Editing a minibinder against a bacterial YbjN domain-containing protein

The target was a bacterial YbjN domain-containing protein, possibly a single domain of it. Its site combined hydrophobic and acidic side chains on helices with neighbouring strands and loops.

Target sequence: MAGFEYLKKFFQSENFRYEEEEGILSFKIQGVNYFAFTNDSPFLQIVIVCNISNKDKTKILEICNELNSDKFVTKFILRGERVWCSYEFNPSEHTSSDEFMAIFSILDKTSDEFLEKMSKL

Starting minibinder, 71 residues: MSEILKKLEEYAKAGKLDKLTDEDWEEVAEEIRERFGDKYPGIFGLKRLFPEIDFSDDDQIRFRKGWKAKQ

Here is the predicted structure of the unmutated complex.
């Protein structure tokens, strides 16, 4: 998987651990848990999973729609009792370490915004 | 090198990173933000300054707490 290759190379260069199982990469950065998927494509999907904590799914969907409308590069998807905060792109040999690091910052900040809105329900 | 970063390095060498206070981690995070900006998770800058220090998951959680406190 080409997308995993570039992400794994980034982790090796930054000395971060990762685990791979059943086509999924799992890793932690600055106390946040991430998952990565390729779905048999050249694209790389990086995800933070948020538990909805038994909140009303209609209200959760309203938050997801609000954030999807407000954010440029992330999407929020309700899947069962979890919301996926997802960033998807096509990495290459020219994808810099800075680009990967920015993606993690975007996901962290955006998922925190979701969690804050959810906590007020 | 600032005083808080010197303290961090000294405590790491002594195996005492768990003795740093939350206020210490806030100050560390401020120094990292000043040096590297806030475009990226600060942990990347912290690890680049101190490549010989093995920051545990718990250290990174506490750094995150300080990082977010100054946003």
């Amino acid at each position: 998987m080409a997308g995993f290759e570039y992400l794994k190379k980034f982790f090796q260069s930054e000395n971060f651990r990762y685990e791979e199982e059943e086509g999924i990469l799992s890793f932690k950065i600055q106390g946040v848990n991430y998952f990565a998927f390729t779905n048999d494509s050249p694209f790389l999907q990086i995800v933070i999973v948020c538990n909805i904590s038994n909140k009303d799914k209609t209200k959760i969907l309203e938050i997801c729609n609000e954030l999807n409308s407000d954010k440029f590069v992330t999407k929020f998807i309700l899947r069962g009792e979890r919301v996926w905060c997802s960033y998807e792109f096509n990495p290459s040999e020219h994808t810099s370490s800075d680009e990967f690091m920015a993606i993690f910052s975007i996901l962290d900040k955006t998922s925190d915004e979701f969690l804050e809105k959810m906590s007020k329900l | 090198m600032s005083e808080i970063l010197k303290k961090l390095e000294e405590y790491a060498k002594a195996g005492k990173l768990d003795k740093l206070t939350d206020e210490d981690w806030e100050e560390v995070a401020e120094e990292i933000r000043e040096r590297f900006g806030d475009k990226y998770p600060g942990i990347f800058g912290l690890k680049r300054l101190f490549p010989e220090i093995d920051f545990s998951d718990d250290d990174q959680i506490r750094f995150r707490k300080g990082w977010k406190a100054k946003q």

At the start, binder Phe44 sat among target Phe10, Phe16, Ile29, Met101 and Phe104. The binder loop preceding it lay along the target helix bearing Ser105, while the binder's third and fourth helices met target Gln30. All structures, and all gains or losses in binding, were computational estimates rather than measurements. Every edit was made to the binder, starting from the best design so far, called the template.

1. Changing tyrosine 40 to isoleucine, lysine 47 to threonine and glutamine 60 to serine was predicted to impair binding severely. In the binder loop, Tyr40 had covered target Asp98, Met101 and Ala102 and hydrogen-bonded to Asp98, whereas Ile40 reached only Met101. Ser60 lost the hydrogen bond to the target Gln30 backbone, although Thr47 still touched target Phe16. The shorter side chains probably lacked the necessary reach.

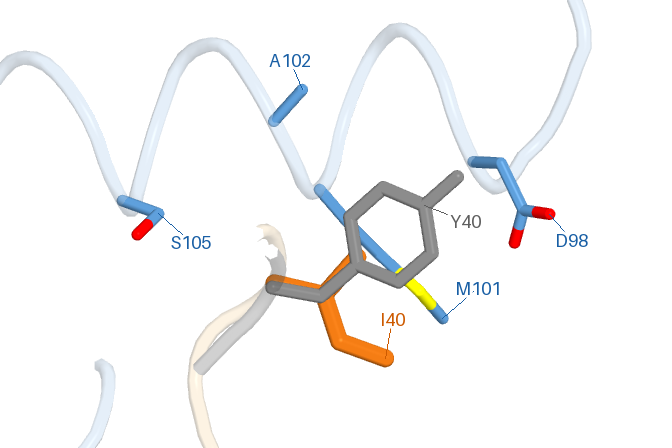
Tyrosine 40 (gray, old) to isoleucine (orange, new), with target Asp98, Met101, Ala102 and Ser105 in blue. In every panel, a dashed line is a polar contact in that particular model; the text follows the consensus of the predictions, so the two can differ.

2. Proline 41 to tyrosine, isoleucine 43 to lysine and glutamine 60 to glutamate were predicted to impair binding greatly. No reliable pose emerged, so only the old contacts offered clues. Pro41 had rested on target Met101, Phe104 and Ser105, Ile43 on Phe16 and Gln30, and Gln60 on Gln30. Added bulk or partly buried charge may have disrupted this packing.

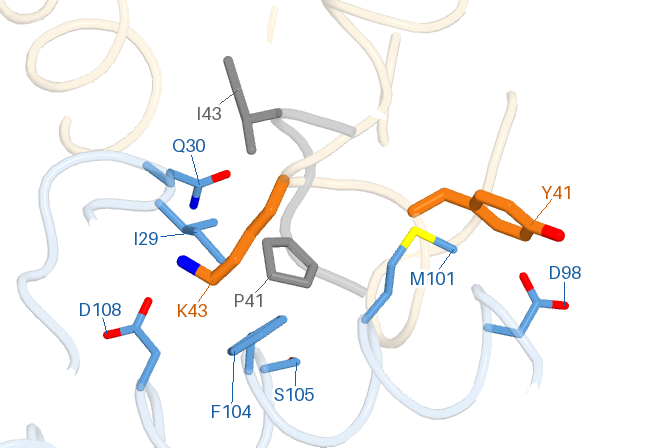
Proline 41 to tyrosine and isoleucine 43 to lysine, overlaid on the template pose near target Gln30, Met101 and Phe104.

3. Together, tyrosine 40 to phenylalanine, proline 41 to leucine and isoleucine 61 to lysine were predicted to improve binding. Phe40 kept the ring's packing without the hydrogen bond to target Asp98. Leu41 left target Met101, retained Phe104 and Ser105, and reached Gln30 and Asp108. Its backbone also hydrogen-bonded to Ser105, plausibly because leucine has the amide hydrogen that proline lacks. Position 61 stayed marginal, while binder Asp54 and Lys68 gained salt bridges to target Arg17 and Asp108, respectively. All three edits entered the template.

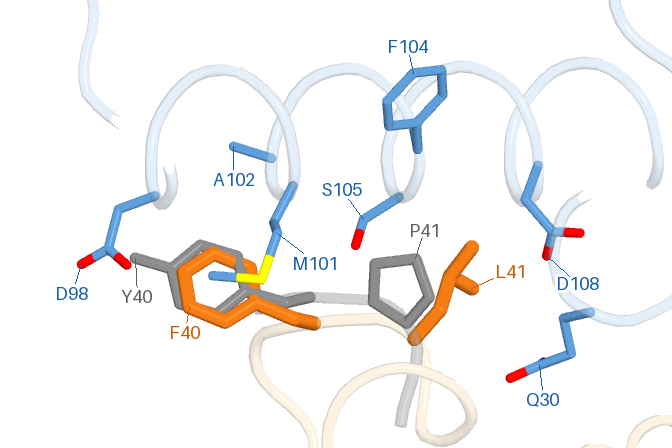
Proline 41 to leucine and tyrosine 40 to phenylalanine, with target Gln30, Met101, Phe104, Ser105 and Asp108.

4. Phenylalanine 44 to methionine, aspartate 54 to methionine and glutamine 60 to asparagine were predicted to impair binding sharply. The variant could not be placed with confidence. It lacked the ring that had filled the target's hydrophobic patch and the charge paired with target Arg17, and its shorter amide may have missed the backbone of target Gln30 and Gly31.

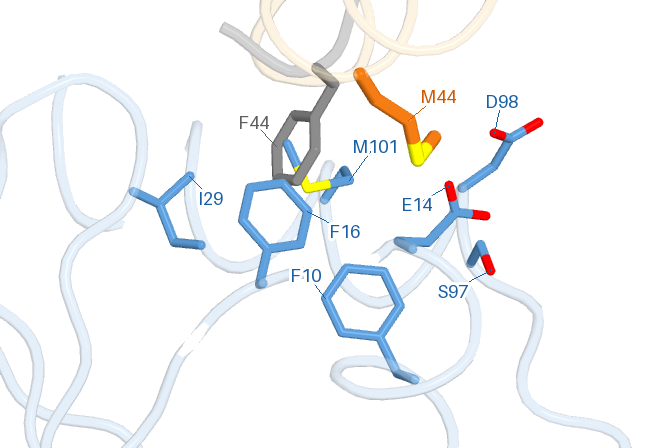
Phenylalanine 44 to methionine, among target Phe10, Phe16, Ile29 and Met101.

5. With lysine 47 to methionine, proline 51 to alanine and lysine 61 to histidine, predicted binding was heavily impaired. The pose was uncertain. Lys47, on the third helix, had lain against target Phe16 and hydrogen-bonded to the Asn15 backbone, a bond methionine's side chain cannot donate. The other positions had only grazed the target, though Pro51 may have shaped its own loop.

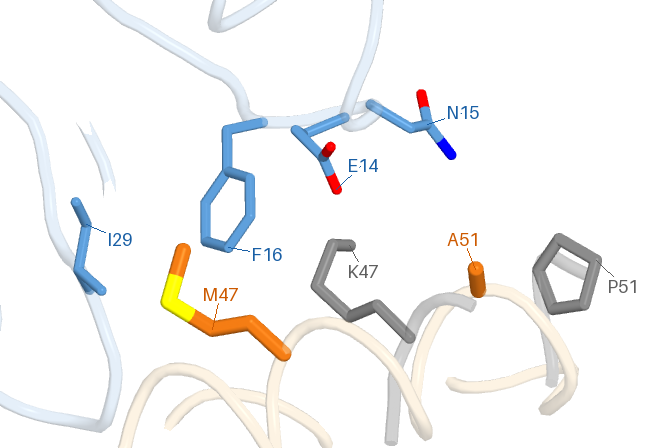
Lysine 47 to methionine and proline 51 to alanine, overlaid on the template pose near target Asn15 and Phe16.

6. Phenylalanine 40 to tyrosine, leucine 41 to proline and lysine 61 to glutamate were predicted to impair binding substantially. The loop returned to its starting sequence, and no dependable complex resulted. Losing Leu41's reach and its backbone bond to target Ser105 was a possible cause, as was adding negative charge near an acidic site.

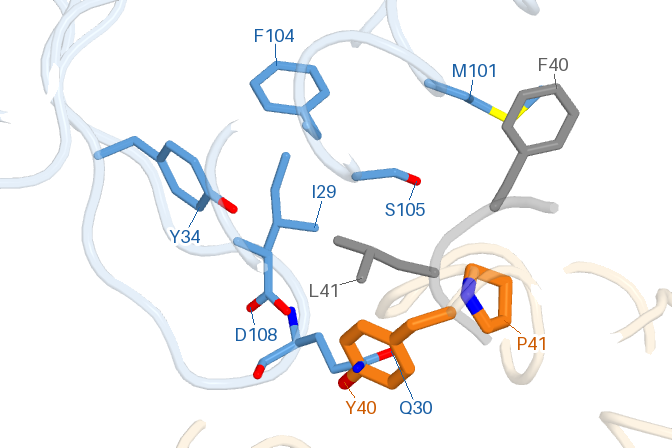
Leucine 41 to proline and phenylalanine 40 to tyrosine, overlaid on the template pose near target Gln30, Phe104 and Ser105.

7. Combining phenylalanine 44 to methionine, aspartate 54 to alanine and aspartate 57 to glutamate was predicted to impair binding severely. Met44 touched target Phe10, Glu14 and Met101 but missed Phe16 and Ile29. Ala54 lost the salt bridge to target Arg17, while Glu57 preserved the one to Lys28. Binder Leu41 and Ile43 also lost contacts, suggesting that the rigid ring had helped seat its neighbours.

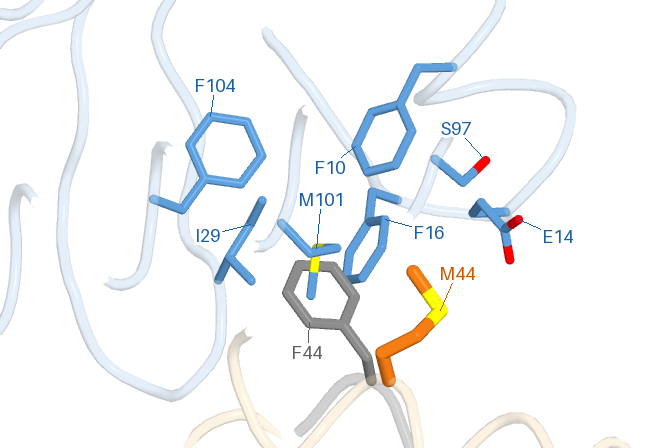
Phenylalanine 44 to methionine, with target Phe10, Glu14, Phe16, Ile29 and Met101.

8. Phenylalanine 40 to valine, aspartate 57 to serine and phenylalanine 63 to asparagine greatly impaired predicted binding. The new contacts could not be trusted. Valine was probably too small to span target Asp98, Met101 and Ala102, serine had no charge for target Lys28, and asparagine offered less surface to target Gln30.

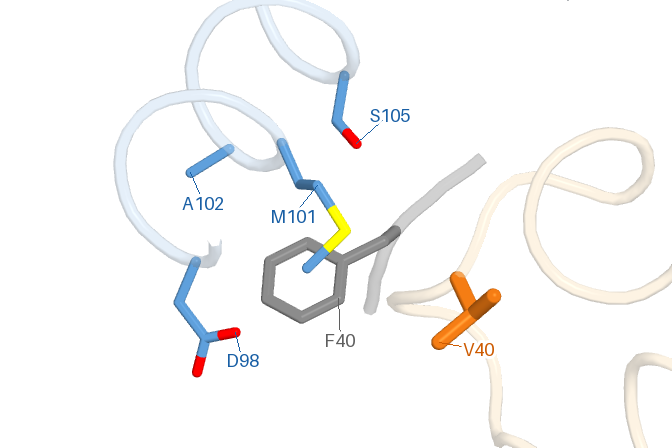
Phenylalanine 40 to valine, overlaid on the template pose beside target Asp98, Met101 and Ala102.

9. Changing arginine 48 to tyrosine, lysine 61 to arginine and lysine 68 to valine was predicted to impair binding strongly. No convincing pose was found. Arg48 had paired with target Glu14, and Lys68 with target Asp108 and Asp112, so the neutral replacements presumably gave up attraction on both sides of the site.

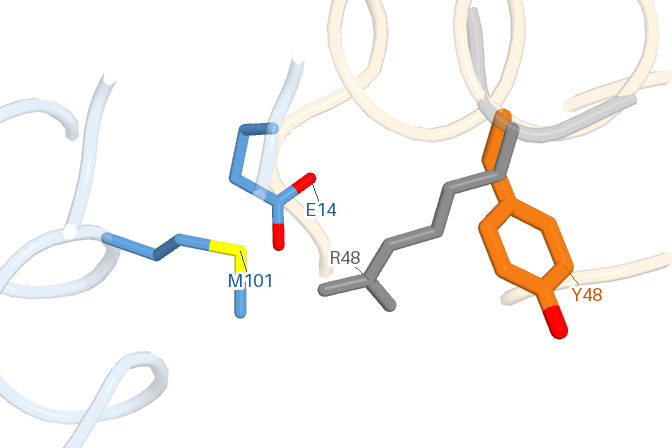
Arginine 48 to tyrosine, overlaid on the template pose beside target Glu14 and Met101.

10. Lysine 16 to glutamate, phenylalanine 40 to tyrosine and leucine 41 to proline were predicted to impair binding by a wide margin. The binder's placement was unresolved. Binder Lys16 had made no lasting target contact, which pointed toward the loop edits shared with trial 6, although both variants also carried a charge reversal.

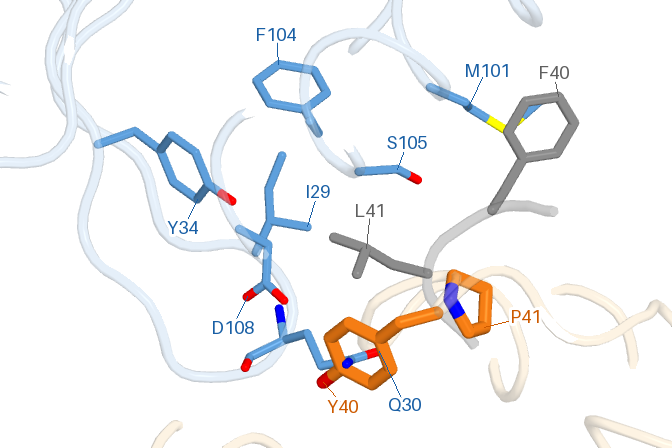
Leucine 41 to proline and phenylalanine 40 to tyrosine, overlaid on the template pose near target Met101, Ser105 and Asp108.

11. After glycine 42 to tyrosine, isoleucine 43 to serine and aspartate 54 to serine, predicted binding was severely impaired. The pose was unreliable. The backbones of Gly42 and Ile43 had both hydrogen-bonded to target Gln30, a close approach that tyrosine could have obstructed. The serines also removed hydrophobic bulk beside target Phe16 and the charge facing Arg17.

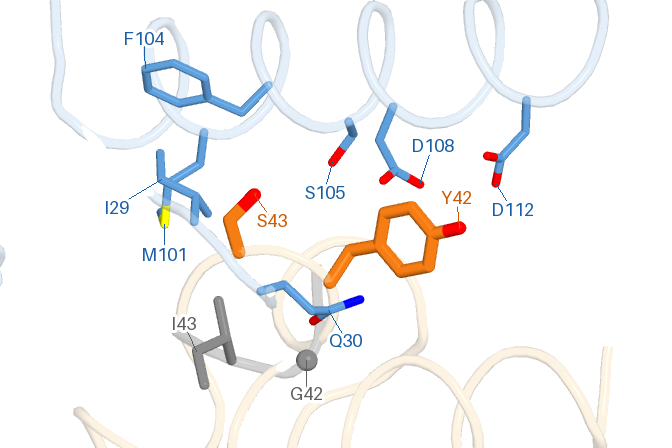
Isoleucine 43 to serine and glycine 42 to tyrosine, overlaid on the template pose near target Ile29, Gln30 and Phe104.

12. Isoleucine 43 to aspartate, arginine 64 to histidine and lysine 68 to histidine were predicted to impair binding greatly. No clear arrangement emerged. Aspartate seemed a poor partner for the ring of target Phe16, and the mostly neutral histidines replaced fourth-helix charges that had paired with target Asp108 and Asp112. These effects could not be separated.

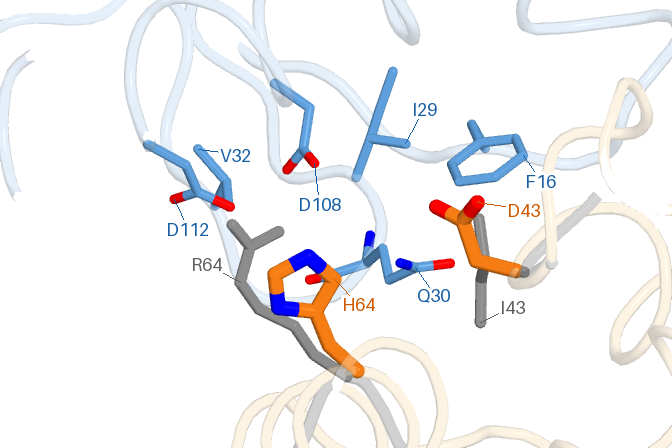
Arginine 64 to histidine and isoleucine 43 to aspartate, overlaid on the template pose near target Phe16, Gln30 and Asp108.

13. The set of isoleucine 43 to leucine, phenylalanine 44 to valine and arginine 64 to aspartate was predicted to impair binding sharply. The complex was too uncertain to inspect. Valine likely underfilled the patch around target Phe10 and Ile29, and aspartate would have faced like charges on target Asp108 and Asp112.

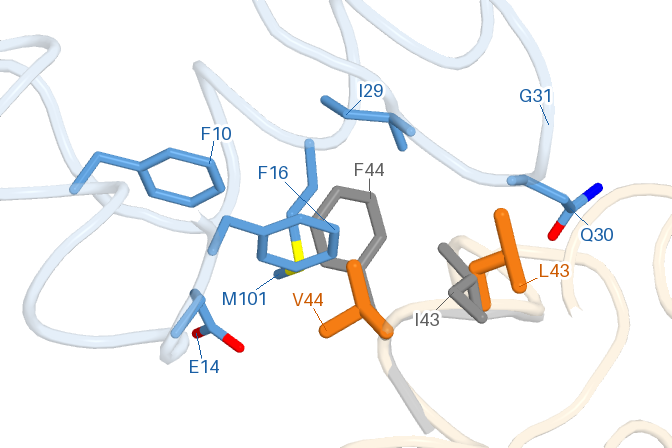
Phenylalanine 44 to valine and isoleucine 43 to leucine, overlaid on the template pose near target Phe10, Phe16 and Ile29.

14. Glutamate 34 to lysine, phenylalanine 40 to tyrosine and leucine 41 to proline were predicted to impair binding substantially. Position 34, on the second helix, made no stable target contact either way. Tyr40 regained its hydrogen bond to target Asp98, but Pro41 lost target Gln30, Asp108 and the backbone bond to Ser105. This loop pair had now fared badly alongside charge changes in both directions, implicating the loop itself.

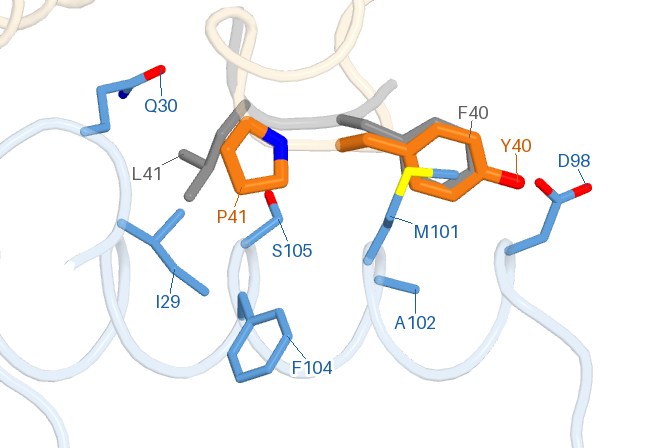
Leucine 41 to proline and phenylalanine 40 to tyrosine, with target Gln30, Asp98, Phe104 and Ser105.

15. Phenylalanine 40 to tyrosine, arginine 48 to leucine and lysine 61 to histidine heavily impaired predicted binding. No trustworthy pose was available. Tyrosine preserved the ring and position 61 had been peripheral, so the loss of Arg48's salt bridge to target Glu14 was a plausible but unproven cause.

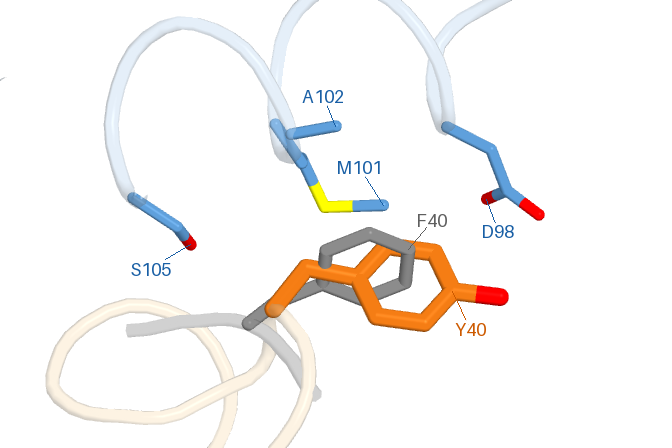
Phenylalanine 40 to tyrosine, overlaid on the template pose beside target Asp98, Met101 and Ala102.

16. Changing phenylalanine 40 to leucine, leucine 41 to histidine and lysine 61 to leucine was predicted to impair binding severely. The binder shifted, with Leu40 retaining only target Met101 and His41 reaching target Lys109 and Asp112. Binder Gly42 lost its bond to target Gln30, while Ile43 left target Phe16 and Phe44 left target Phe10. The new contacts apparently did not compensate for unseating the third helix.

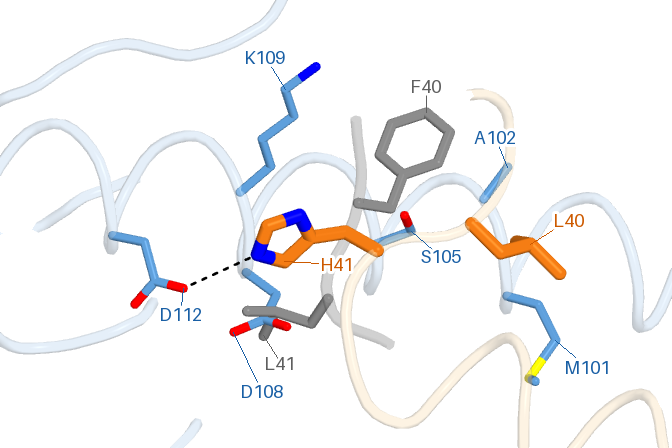
Leucine 41 to histidine and phenylalanine 40 to leucine, with the template overlaid on the new pose near target Ser105, Lys109 and Asp112.

17. Isoleucine 43 to leucine, arginine 48 to isoleucine and lysine 61 to arginine were predicted to impair binding strongly. The binder had no well-defined position. Isoleucine could not replace Arg48's pairing with target Glu14, and leucine's different branching may have fitted less well against target Phe16 and Gln30.

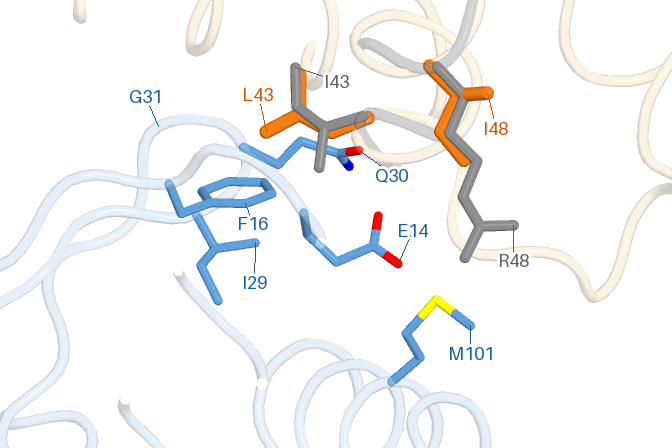
Arginine 48 to isoleucine and isoleucine 43 to leucine, overlaid on the template pose near target Glu14, Phe16 and Gln30.

18. With isoleucine 43 to phenylalanine, arginine 48 to lysine and arginine 64 to lysine, predicted binding was greatly impaired. The pose was again doubtful. Since charge was preserved, shape was the likelier problem: phenylalanine may have crowded target Phe16 and Gln30, or the lysines may have reached the target's acidic residues less well.

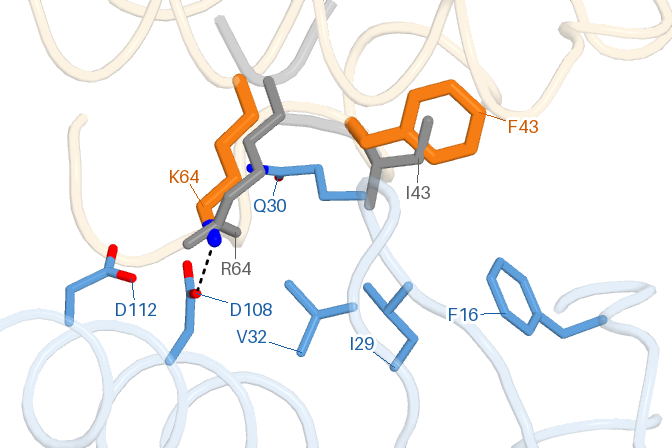
Arginine 64 to lysine and isoleucine 43 to phenylalanine, with target Phe16, Gln30, Asp108 and Asp112.

19. Phenylalanine 40 to tyrosine, aspartate 54 to tyrosine and arginine 64 to histidine were predicted to improve binding. Tyr40 kept the ring's packing, while Tyr54 gave up the salt bridge and merely brushed target Arg17. His64 stayed against target Gln30 and Val32, exchanging its predecessor's salt bridges for a hydrogen bond to Gln30. Binder Asp38 gained a backbone bond to target Lys109 and Phe44 regained target Phe104, although losses included Leu41's bond to target Ser105. A better fit around Gln30 may have helped, but the contacts did not fully explain the gain. All three edits were kept.

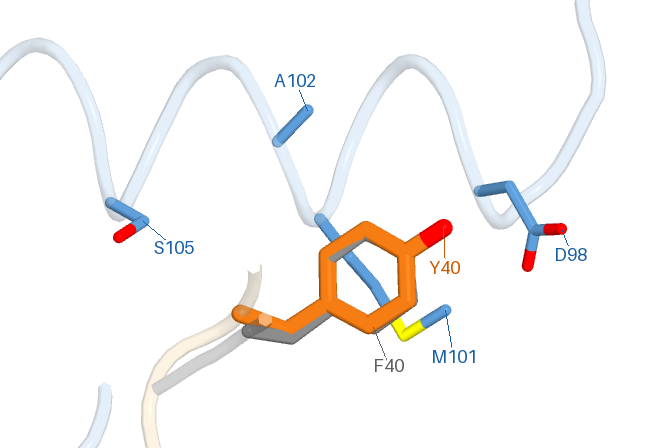
Phenylalanine 40 to tyrosine, with target Asp98, Met101, Ala102 and Ser105.

The design from trial 19 was the best overall and was predicted to bind far better than the start. It differed by proline 41 to leucine, aspartate 54 to tyrosine, isoleucine 61 to lysine and arginine 64 to histidine.

Final sequence: MSEILKKLEEYAKAGKLDKLTDEDWEEVAEEIRERFGDKYLGIFGLKRLFPEIYFSDDDQKRFHKGWKAKQ

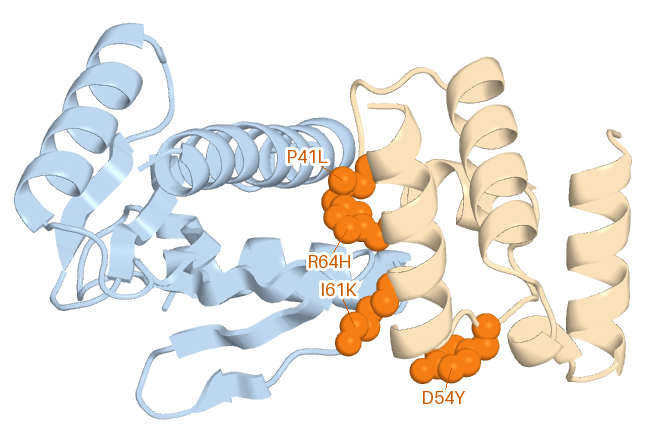
The final complex, with the target pale blue, the binder pale orange and side chains that differ from the start as orange spheres.

Because edits always came in groups, the target's preferences at single positions remained inferences. The predictions favored an interface built on binder positions 40 to 44. Position 40 suited an aromatic ring, either phenylalanine or tyrosine, across target Asp98, Met101 and Ala102. Position 41 suited leucine, probably for its packing reach, since its backbone bond proved dispensable. Binder Gly42 and Ile43 held target Gln30 through their backbones, and binder Phe44 filled the hydrophobic patch.

Around that core, the predictions favored binder Gln60 and Phe63 against target Gln30, with histidine or arginine at 64. They also favored keeping binder Lys47 over target Phe16, and Lys68 beside target Asp108 and Asp112. Every variant replacing binder Arg48 fared badly, although its salt bridge was not among the final contacts. The charges at binder positions 54 and 64 could be given up, and position 61 stayed peripheral.

The predictions disfavored combinations with aliphatic residues at binder position 40, proline or histidine in place of Leu41, bulk at 42, any tested replacement of Ile43 or Phe44, a shorter or acidic side chain at 60, or negative charge facing target Asp108 and Asp112.